Engineer: The target is an antibiotic biosynthesis monooxygenase from Roseobacteraceae, and the binder is a nanobody. Residues are numbered sequentially along each chain as shown.

Target sequence: MQDTTQNHVMETVLFKLKDGVTTDAFLKAAEASVTYVENCSGFISRRLSGAAGTQWVETIEWASLADAEAASAGLAAAEGIGDFLAAVDETSVAMHHTQVQLSLR

Starting nanobody: QVQLQESGGGLVQAGGSLRLSCAASGSTASIFAMGWYRQAPGKQRELVAVIRFSRPDYADSVKGRFTISRDNAKNTVYLQMDSLRPEDTAVYYCNALSWEGGYHEYWGQGTQVTVSS

Here is the predicted structure of the unmutated complex.
Amino acid sequence: MQDTTQNHVMETVLFKLKDGVTTDAFLKAAEASVTYVENCSGFISRRLSGAAGTQWVETIEWASLADAEAASAGLAAAEGIGDFLAAVDETSVAMHHTQVQLSLR
Amino acid sequence: QVQLQESGGGLVQAGGSLRLSCAASGSTASIFAMGWYRQAPGKQRELVAVIRFSRPDYADSVKGRFTISRDNAKNTVYLQMDSLRPEDTAVYYCNALSWEGGYHEYWGQGTQVTVSS
């Protein structure tokens, strides 16, 4: 019996906002990513958490590493992504892809 | 763990053209910028052109003469250099910025471009 999460990958992105960027302004800028990500092949779920002046964390579950990599490759060309990227301190960004090993309800 | 390989440099007469290529390999999915810098003898390395998220940007000294483009499927960036001048003589370096495992900057080994009068 094969676990349906066997190939699932968590994409975890850690980042901080530039000084002066508010939570509301950032979330408005992030709207461009919502439609893009939700329509990517293999998308399962997404959480984005944080607040201005603190560490932000985004987690996305993908059906496979290949799905996560394809979504990352396409994000660079996504419409309207520029305001989102302008809000992020790019040198604070870390991105990880890890295999889901345990999933509980 | 990105490796960059430049090619296409060489000797060319003023007014001529060259096309540089830079292929990225390794963990390339999180590369968000690729571009070209150059360094002439006795000078600091300077930005020539960069593509960030599909948007090209150029140094003023090369606008209208150089064109940067990227083949996303091959993770390769190209620099088309037209109307070359002797002052374009330099070692040209490929650069990439990535977020994989944290923020990383990668450099190629450089390719010499020499423009003779």

Everything here is computed rather than measured: a structure prediction model supplies the structures, and each mutation's effect comes from comparing how the model scores the interfaces.

Engineer: The first round is Y103→P, in CDR3. What does Y103 do before the change?

Analyst: Its side chain lies against the target's E90 and T91, and its backbone hydrogen-bonds with the backbone of the target's V93. The mutation is predicted to weaken binding by a large margin, so the starting design stays the current lead. The model can't place P103 reliably, so there are no new contacts to read. A likely cost is the tyrosine's aromatic ring, which proline can't replace.

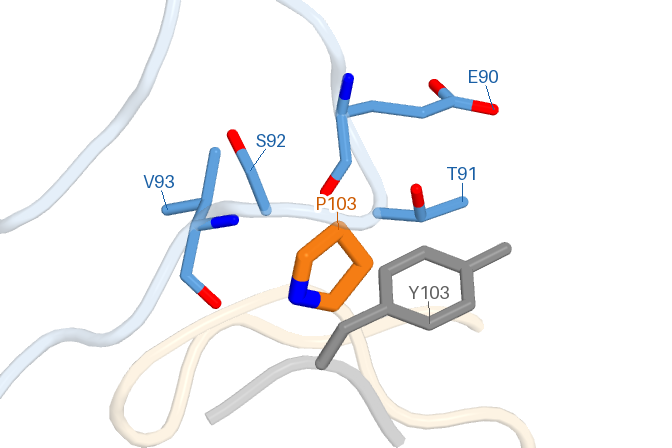
Close-up of Y103→P, with the variant laid onto the earlier design's pose; the old side chain is gray, the new one orange, and the target's E90, T91, S92 and V93 blue. Only one of the repeated predictions is pictured each time, with dashes for its possible hydrogen bonds; only those that persist from model to model count as bonds in the text.

Engineer: Next is G101→I, also in CDR3. Glycine has no side chain, so what is there to lose?

Analyst: A backbone pairing: G101 hydrogen-bonds, backbone to backbone, with the target's M95. With isoleucine, predicted binding is reduced, and the lead doesn't change. The position of I101 is uncertain in the model. One plausible reason is that its purely greasy side chain has no polar group to offer the target.

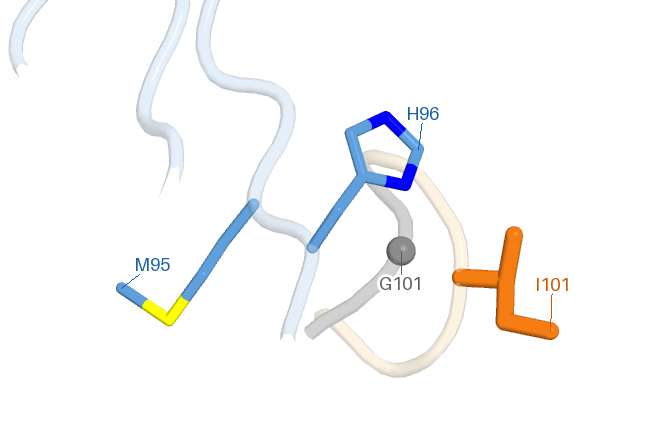
Close-up of G101→I, with the target's M95 and H96 drawn.

Engineer: One position earlier in the same loop, the round tries E100→Y. Is the glutamate doing anything?

Analyst: Very little; it only grazes the target's M95 and H97. Predicted binding is improved by the tyrosine, and E100→Y is carried forward. Y100 now lies against M95, H96 and H97, and its side chain hydrogen-bonds to the backbone of H97. The aromatic ring probably covers this patch better than a small charged chain does.

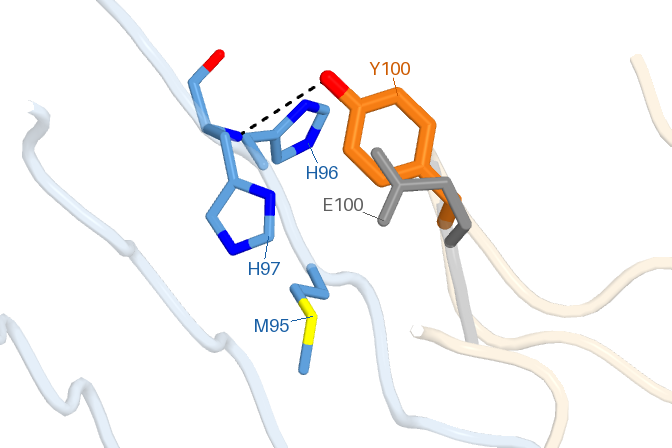
Close-up of E100→Y, with the target's M95, H96 and H97 drawn.

Engineer: With Y100 in place, the next round returns to the neighbouring glycine: G101→Y.

Analyst: G101 still contributes only its backbone pairing with the target's M95. Adding the tyrosine is predicted to strengthen binding, so the current lead now carries E100→Y and G101→Y. The M95 pairing survives, while the new side chain contacts H96 and hydrogen-bonds to the backbone of H97. Y100 gives up its own contact with H96. Unlike isoleucine, tyrosine brings both a ring and a polar group, which may be why it suits this spot.

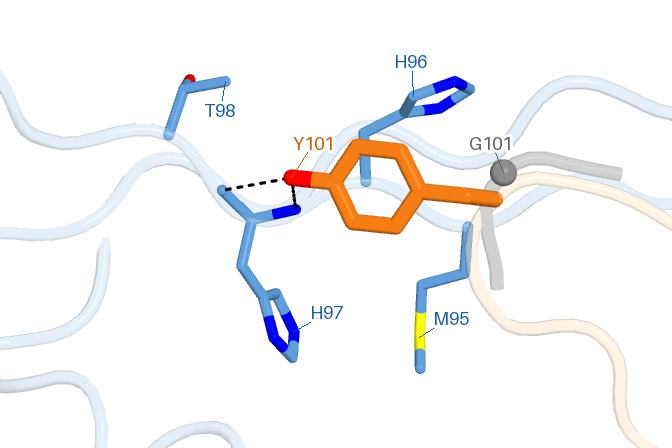
Close-up of G101→Y, with the target's M95, H96, H97 and T98 drawn.

Engineer: Moving to CDR2, this round is F53→G. What does the phenylalanine hold?

Analyst: F53 covers the target's A76 and L85, both greasy residues. Removing its side chain reduces predicted binding, and the lead keeps F53. G53 comes only marginally near A76, I81 and L85, and the neighbouring S54 loses a hydrogen bond to the backbone of A76. The loss of greasy surface is the likely cause.

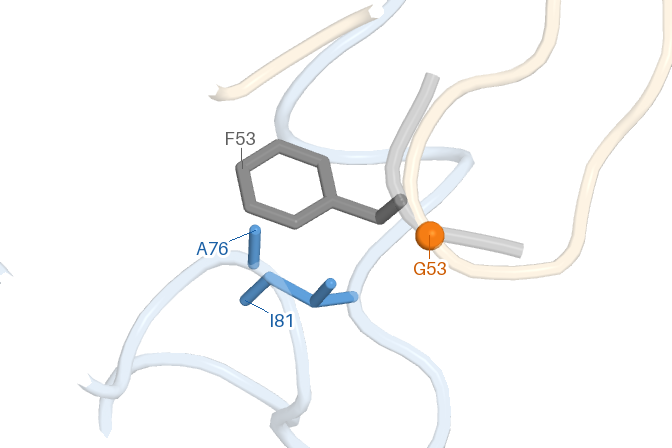
Close-up of F53→G, with the old binder laid onto the new pose and the target's A76 and I81 drawn.

Engineer: Back in CDR3, the round is Y101→M. Could a flexible greasy chain do the tyrosine's job?

Analyst: That job is contact with the target's H96, a side-chain hydrogen bond to the backbone of H97, and the backbone pairing with M95. The swap is predicted to weaken binding greatly, so Y101 stays. The model gives no dependable placement for M101. Methionine lacks tyrosine's polar group, so the hydrogen bond to H97 has no obvious substitute.

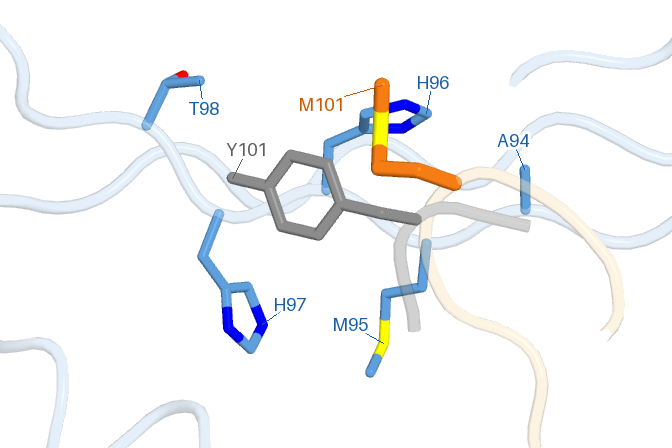
Close-up of Y101→M, with the variant laid onto the earlier design's pose and the target's A94, M95, H96, H97 and T98 drawn.

Engineer: Now CDR1, with S30→Y. Where does the serine stand?

Analyst: It sits at the edge of the interface, just within reach of the target's M95. Predicted binding is improved, and S30→Y joins E100→Y and G101→Y in the current lead. Y30 hydrogen-bonds to the target's E69 and H97 and lies against E69, M95 and H97. In exchange, S54 loses its hydrogen bond to the backbone of A76, and Y100 its contact with H97. A larger side chain that is both aromatic and polar probably makes more of this mixed surface than serine can.

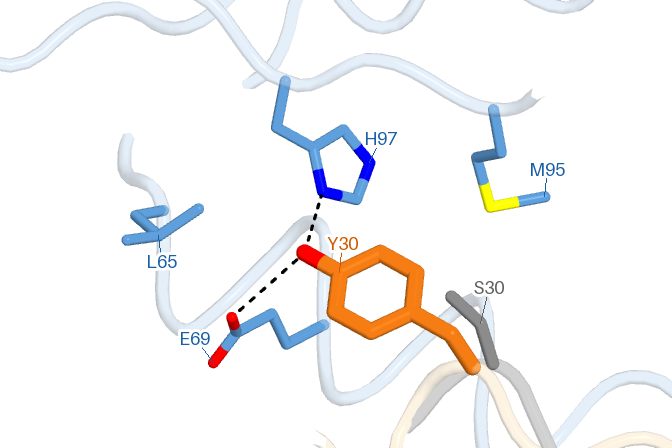
Close-up of S30→Y, with the target's L65, E69, M95 and H97 drawn.

Engineer: Three residues along in CDR1, the round is A33→S, a tiny change.

Analyst: A33 makes no lasting contact with the target. Even so, the serine is predicted to weaken binding, and the lead keeps alanine. S33 makes no lasting contact either, but Y30 loses both its hydrogen bond to the target's E69 and its packing there. The contacts don't show how a change at position 33 brings that about.

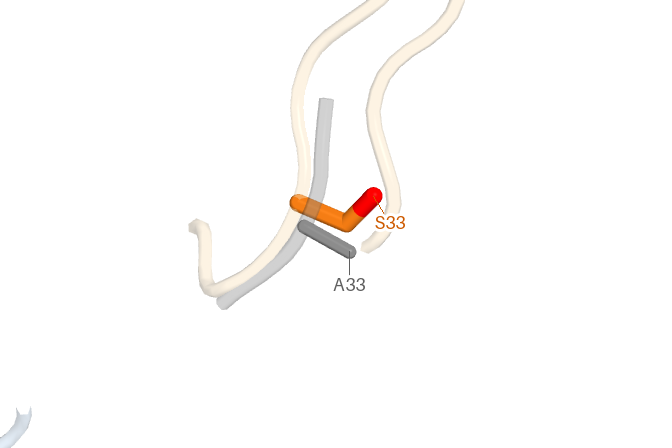
Close-up of A33→S, where no target residue is close enough to be drawn.

Engineer: Y103→P comes up again, this time on a lead with three new tyrosines.

Analyst: In this lead Y103 still lies against the target's E90 and T91, though its backbone bond with V93 is no longer seen. Predicted binding is again sharply reduced, and the tyrosine remains. As before, P103 can't be placed with confidence. The same inference holds: the lost aromatic ring is a likely cost.

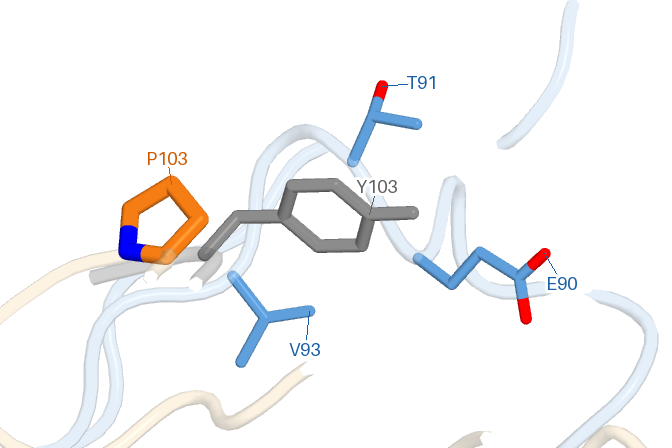
Close-up of Y103→P in the later design, with the target's E90, T91 and V93 drawn.

Engineer: This round combines A33→S + F53→G + Y101→E.

Analyst: A33 has no steady contact, F53 covers the target's A76 and L85, and Y101 holds M95, H96 and H97. Together the changes are predicted to weaken binding by a wide margin, so none is kept. The whole pose shifts. S33 and E101 have no steady contact, and G53 only skims A76. The binder's A29 gains a backbone hydrogen bond to the target's S72, Y30 reaches S72, and the binder's framework residue N72 meets A77. However, Y30 loses its hydrogen bond to E69, and W99 its backbone pairing with M95. The combination can't say which mutation costs most.

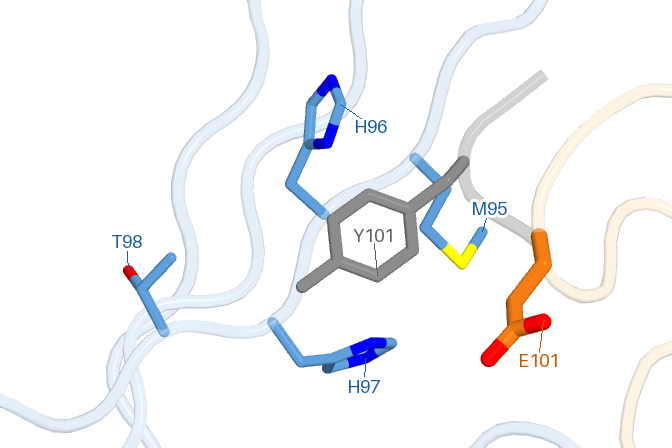
Close-up of Y101→E from the combination with A33→S and F53→G, with the target's M95, H96, H97 and T98 drawn.

Engineer: A related set follows: A33→S + D57→E + Y101→E, with F53 left alone.

Analyst: D57, in CDR2, has no steady target contact, and neither does A33; Y101 has the contacts just described. Again predicted binding falls a long way, and the lead stands. S33 and E57 make no steady contact, and E101 only brushes M95. A29 pairs its backbone with the target's S72 and A73, and Y30 reaches S72. Y30's hydrogen bond to E69, F53's contact with A76 and W99's backbone pairing with M95 all disappear. Replacing Y101 gives up an aromatic contact, but its share of the loss can't be separated.

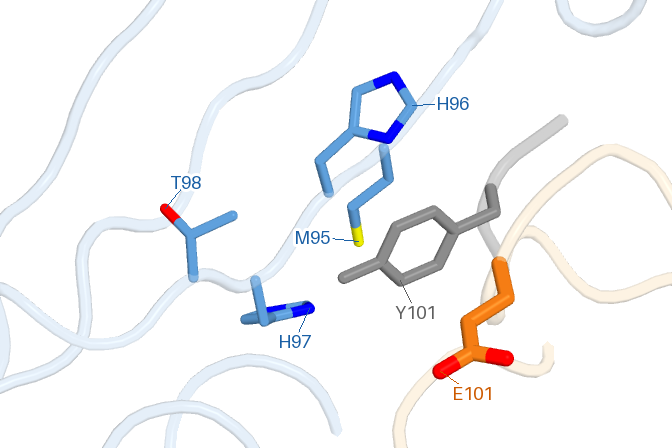
Close-up of Y101→E from the combination with A33→S and D57→E, with the target's M95, H96, H97 and T98 drawn.

Engineer: F53→G is then tried alone on this lead.

Analyst: F53 still covers the target's A76 and L85. Without it, predicted binding is reduced, as it was before S30→Y arrived, and F53 stays. G53 makes only fleeting contact with A76, I81 and L85. A29 moves from E69 to A73, Y30 trades its hydrogen bond to E69 for contact with S72, and W99 loses its backbone pairing with M95. The missing greasy side chain is again the likely root.

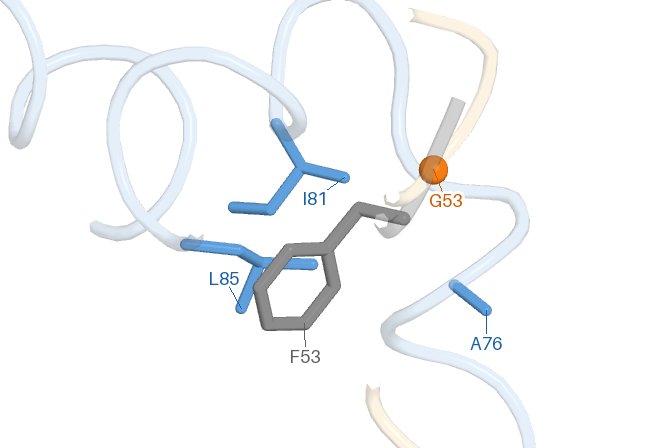
Close-up of F53→G in the later design, with the old binder laid onto the new pose and the target's A76, I81 and L85 drawn.

Engineer: Another triple: F32→H + R52→P + Y101→F.

Analyst: F32, in CDR1, lies against the target's E90; R52, in CDR2, forms a salt bridge with the same E90; Y101 holds M95, H96 and H97. The set is predicted to weaken binding severely, and the lead is untouched. None of the three new residues can be placed reliably. Proline has no charge to pair with E90, which may contribute, but no single mutation can be blamed.

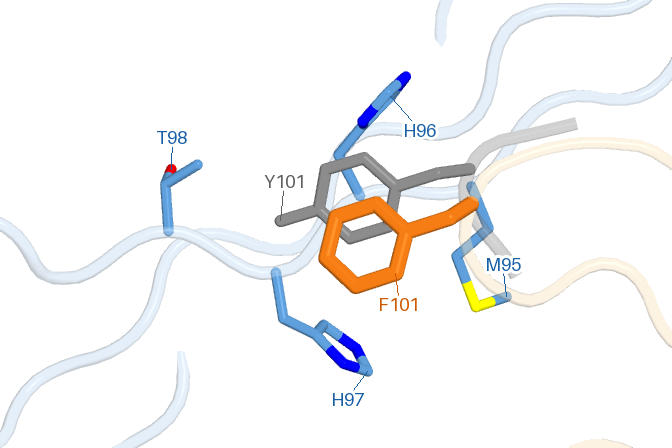
Close-up of Y101→F from the combination with F32→H and R52→P, with the target's M95, H96, H97 and T98 drawn.

Engineer: A gentler change at the same CDR1 position: F32→Y.

Analyst: F32 starts from its contact with the target's E90. Predicted binding is essentially unchanged, so the lead keeps phenylalanine. Y32 retains the contact and adds a hydrogen bond to E90, while Y103 loses its own contact there. Gain and loss may roughly cancel.

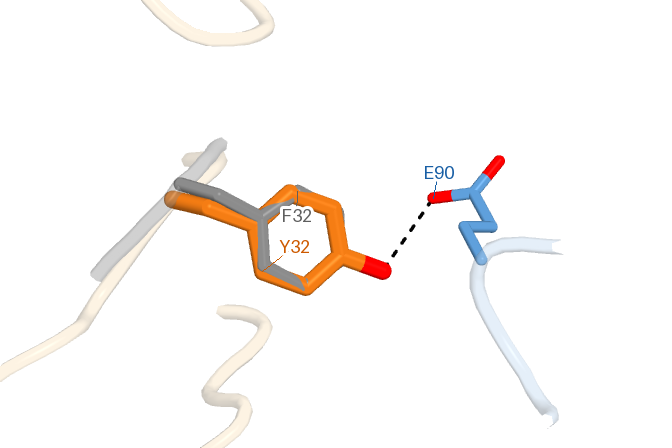
Close-up of F32→Y, with the target's E90 drawn.

Engineer: What about W99→R, in the middle of CDR3?

Analyst: W99 lies against the target's E90 and V93, its side chain hydrogen-bonds to the backbone of E90, and its backbone pairs with M95. Arginine is predicted to weaken binding drastically, and W99 remains. R99 has no trustworthy position. A charged chain is probably a poor replacement for a broad aromatic ring beside V93.

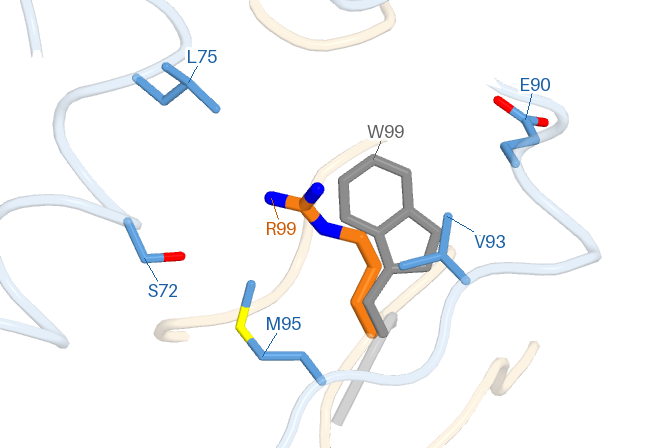
Close-up of W99→R, with the target's S72, L75, E90, V93 and M95 drawn.

Engineer: Now F53→G + Y101→E + Y103→P together.

Analyst: F53 covers the target's A76 and L85, Y101 holds M95, H96 and H97, and Y103 touches E90 and T91. The trio is predicted to strengthen binding, and all three mutations enter the lead. E101 keeps the backbone pairing with M95, P103 settles against T91 and V93, and G53 has only slight contact with A76, I81, G82 and L85. A29 moves from E69 to A73, and Y30 and F32 both reach S72, though Y30 loses its hydrogen bonds to E69 and H97. F53→G and Y103→P each weakened predicted binding alone, so the benefit seems to depend on the combination; the contacts don't fully explain it.

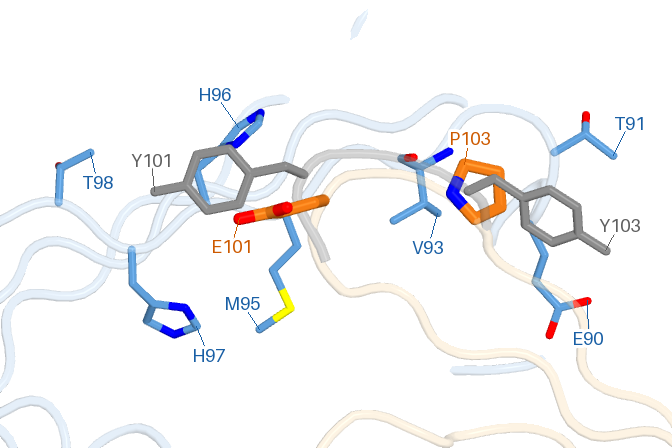
Close-up of Y101→E and Y103→P from the combination with F53→G, with the target's E90, T91, V93, M95, H96, H97 and T98 drawn.

Engineer: Which design is the overall best, and what does it teach about this target?

Analyst: The best is this last lead, carrying S30→Y, F53→G, E100→Y, G101→E and Y103→P relative to the start. Its predicted binding is far better than the starting design's.

Final nanobody: QVQLQESGGGLVQAGGSLRLSCAASGSTAYIFAMGWYRQAPGKQRELVAVIRGSRPDYADSVKGRFTISRDNAKNTVYLQMDSLRPEDTAVYYCNALSWYEGPHEYWGQGTQVTVSS

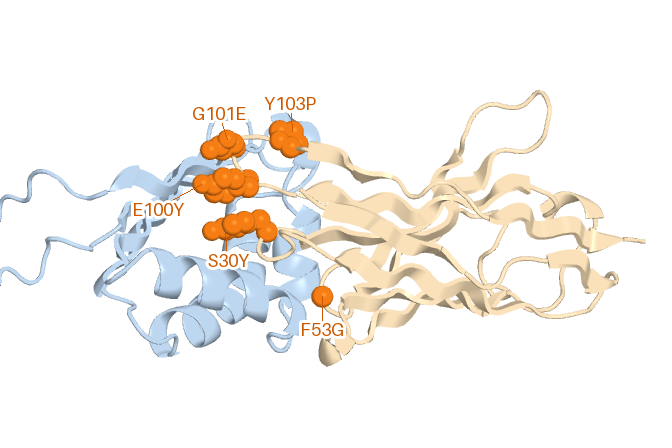
The whole final complex, with the target pale blue, the binder pale orange, and the side chains that differ from the start shown as orange spheres.

Analyst: The predictions favor a greasy, aromatic core with polar contacts around it. W99 is central: in the final model it meets the target's V13, L85, V88, V93 and M95, and a charged replacement there is best avoided. F32 covers S72, L75 and L85; an aromatic residue suits it, and tyrosine did about as well as phenylalanine in the earlier lead. Tyrosines at 30 and 100 are favored next to M95 and H97.

Among the charges, R52 pairs with the target's E90, despite sitting near the like-charged K18, and R55 pairs with D83. Keeping both looks sensible, though R52 was changed only within a set and R55 never.

Position 101 needs its backbone pairing with M95. Greasy isoleucine and methionine are disfavored there, tyrosine helps in one setting, and glutamate appears in both poor and good combinations. Positions 53 and 103 also depend on context: F53 and Y103 are favored when changed singly, yet glycine and proline belong to the best design alongside E101. At 33, alanine is preferred to serine. The broader lesson is to avoid judging a loop mutation only by its solo result, because its neighbours can change the prediction.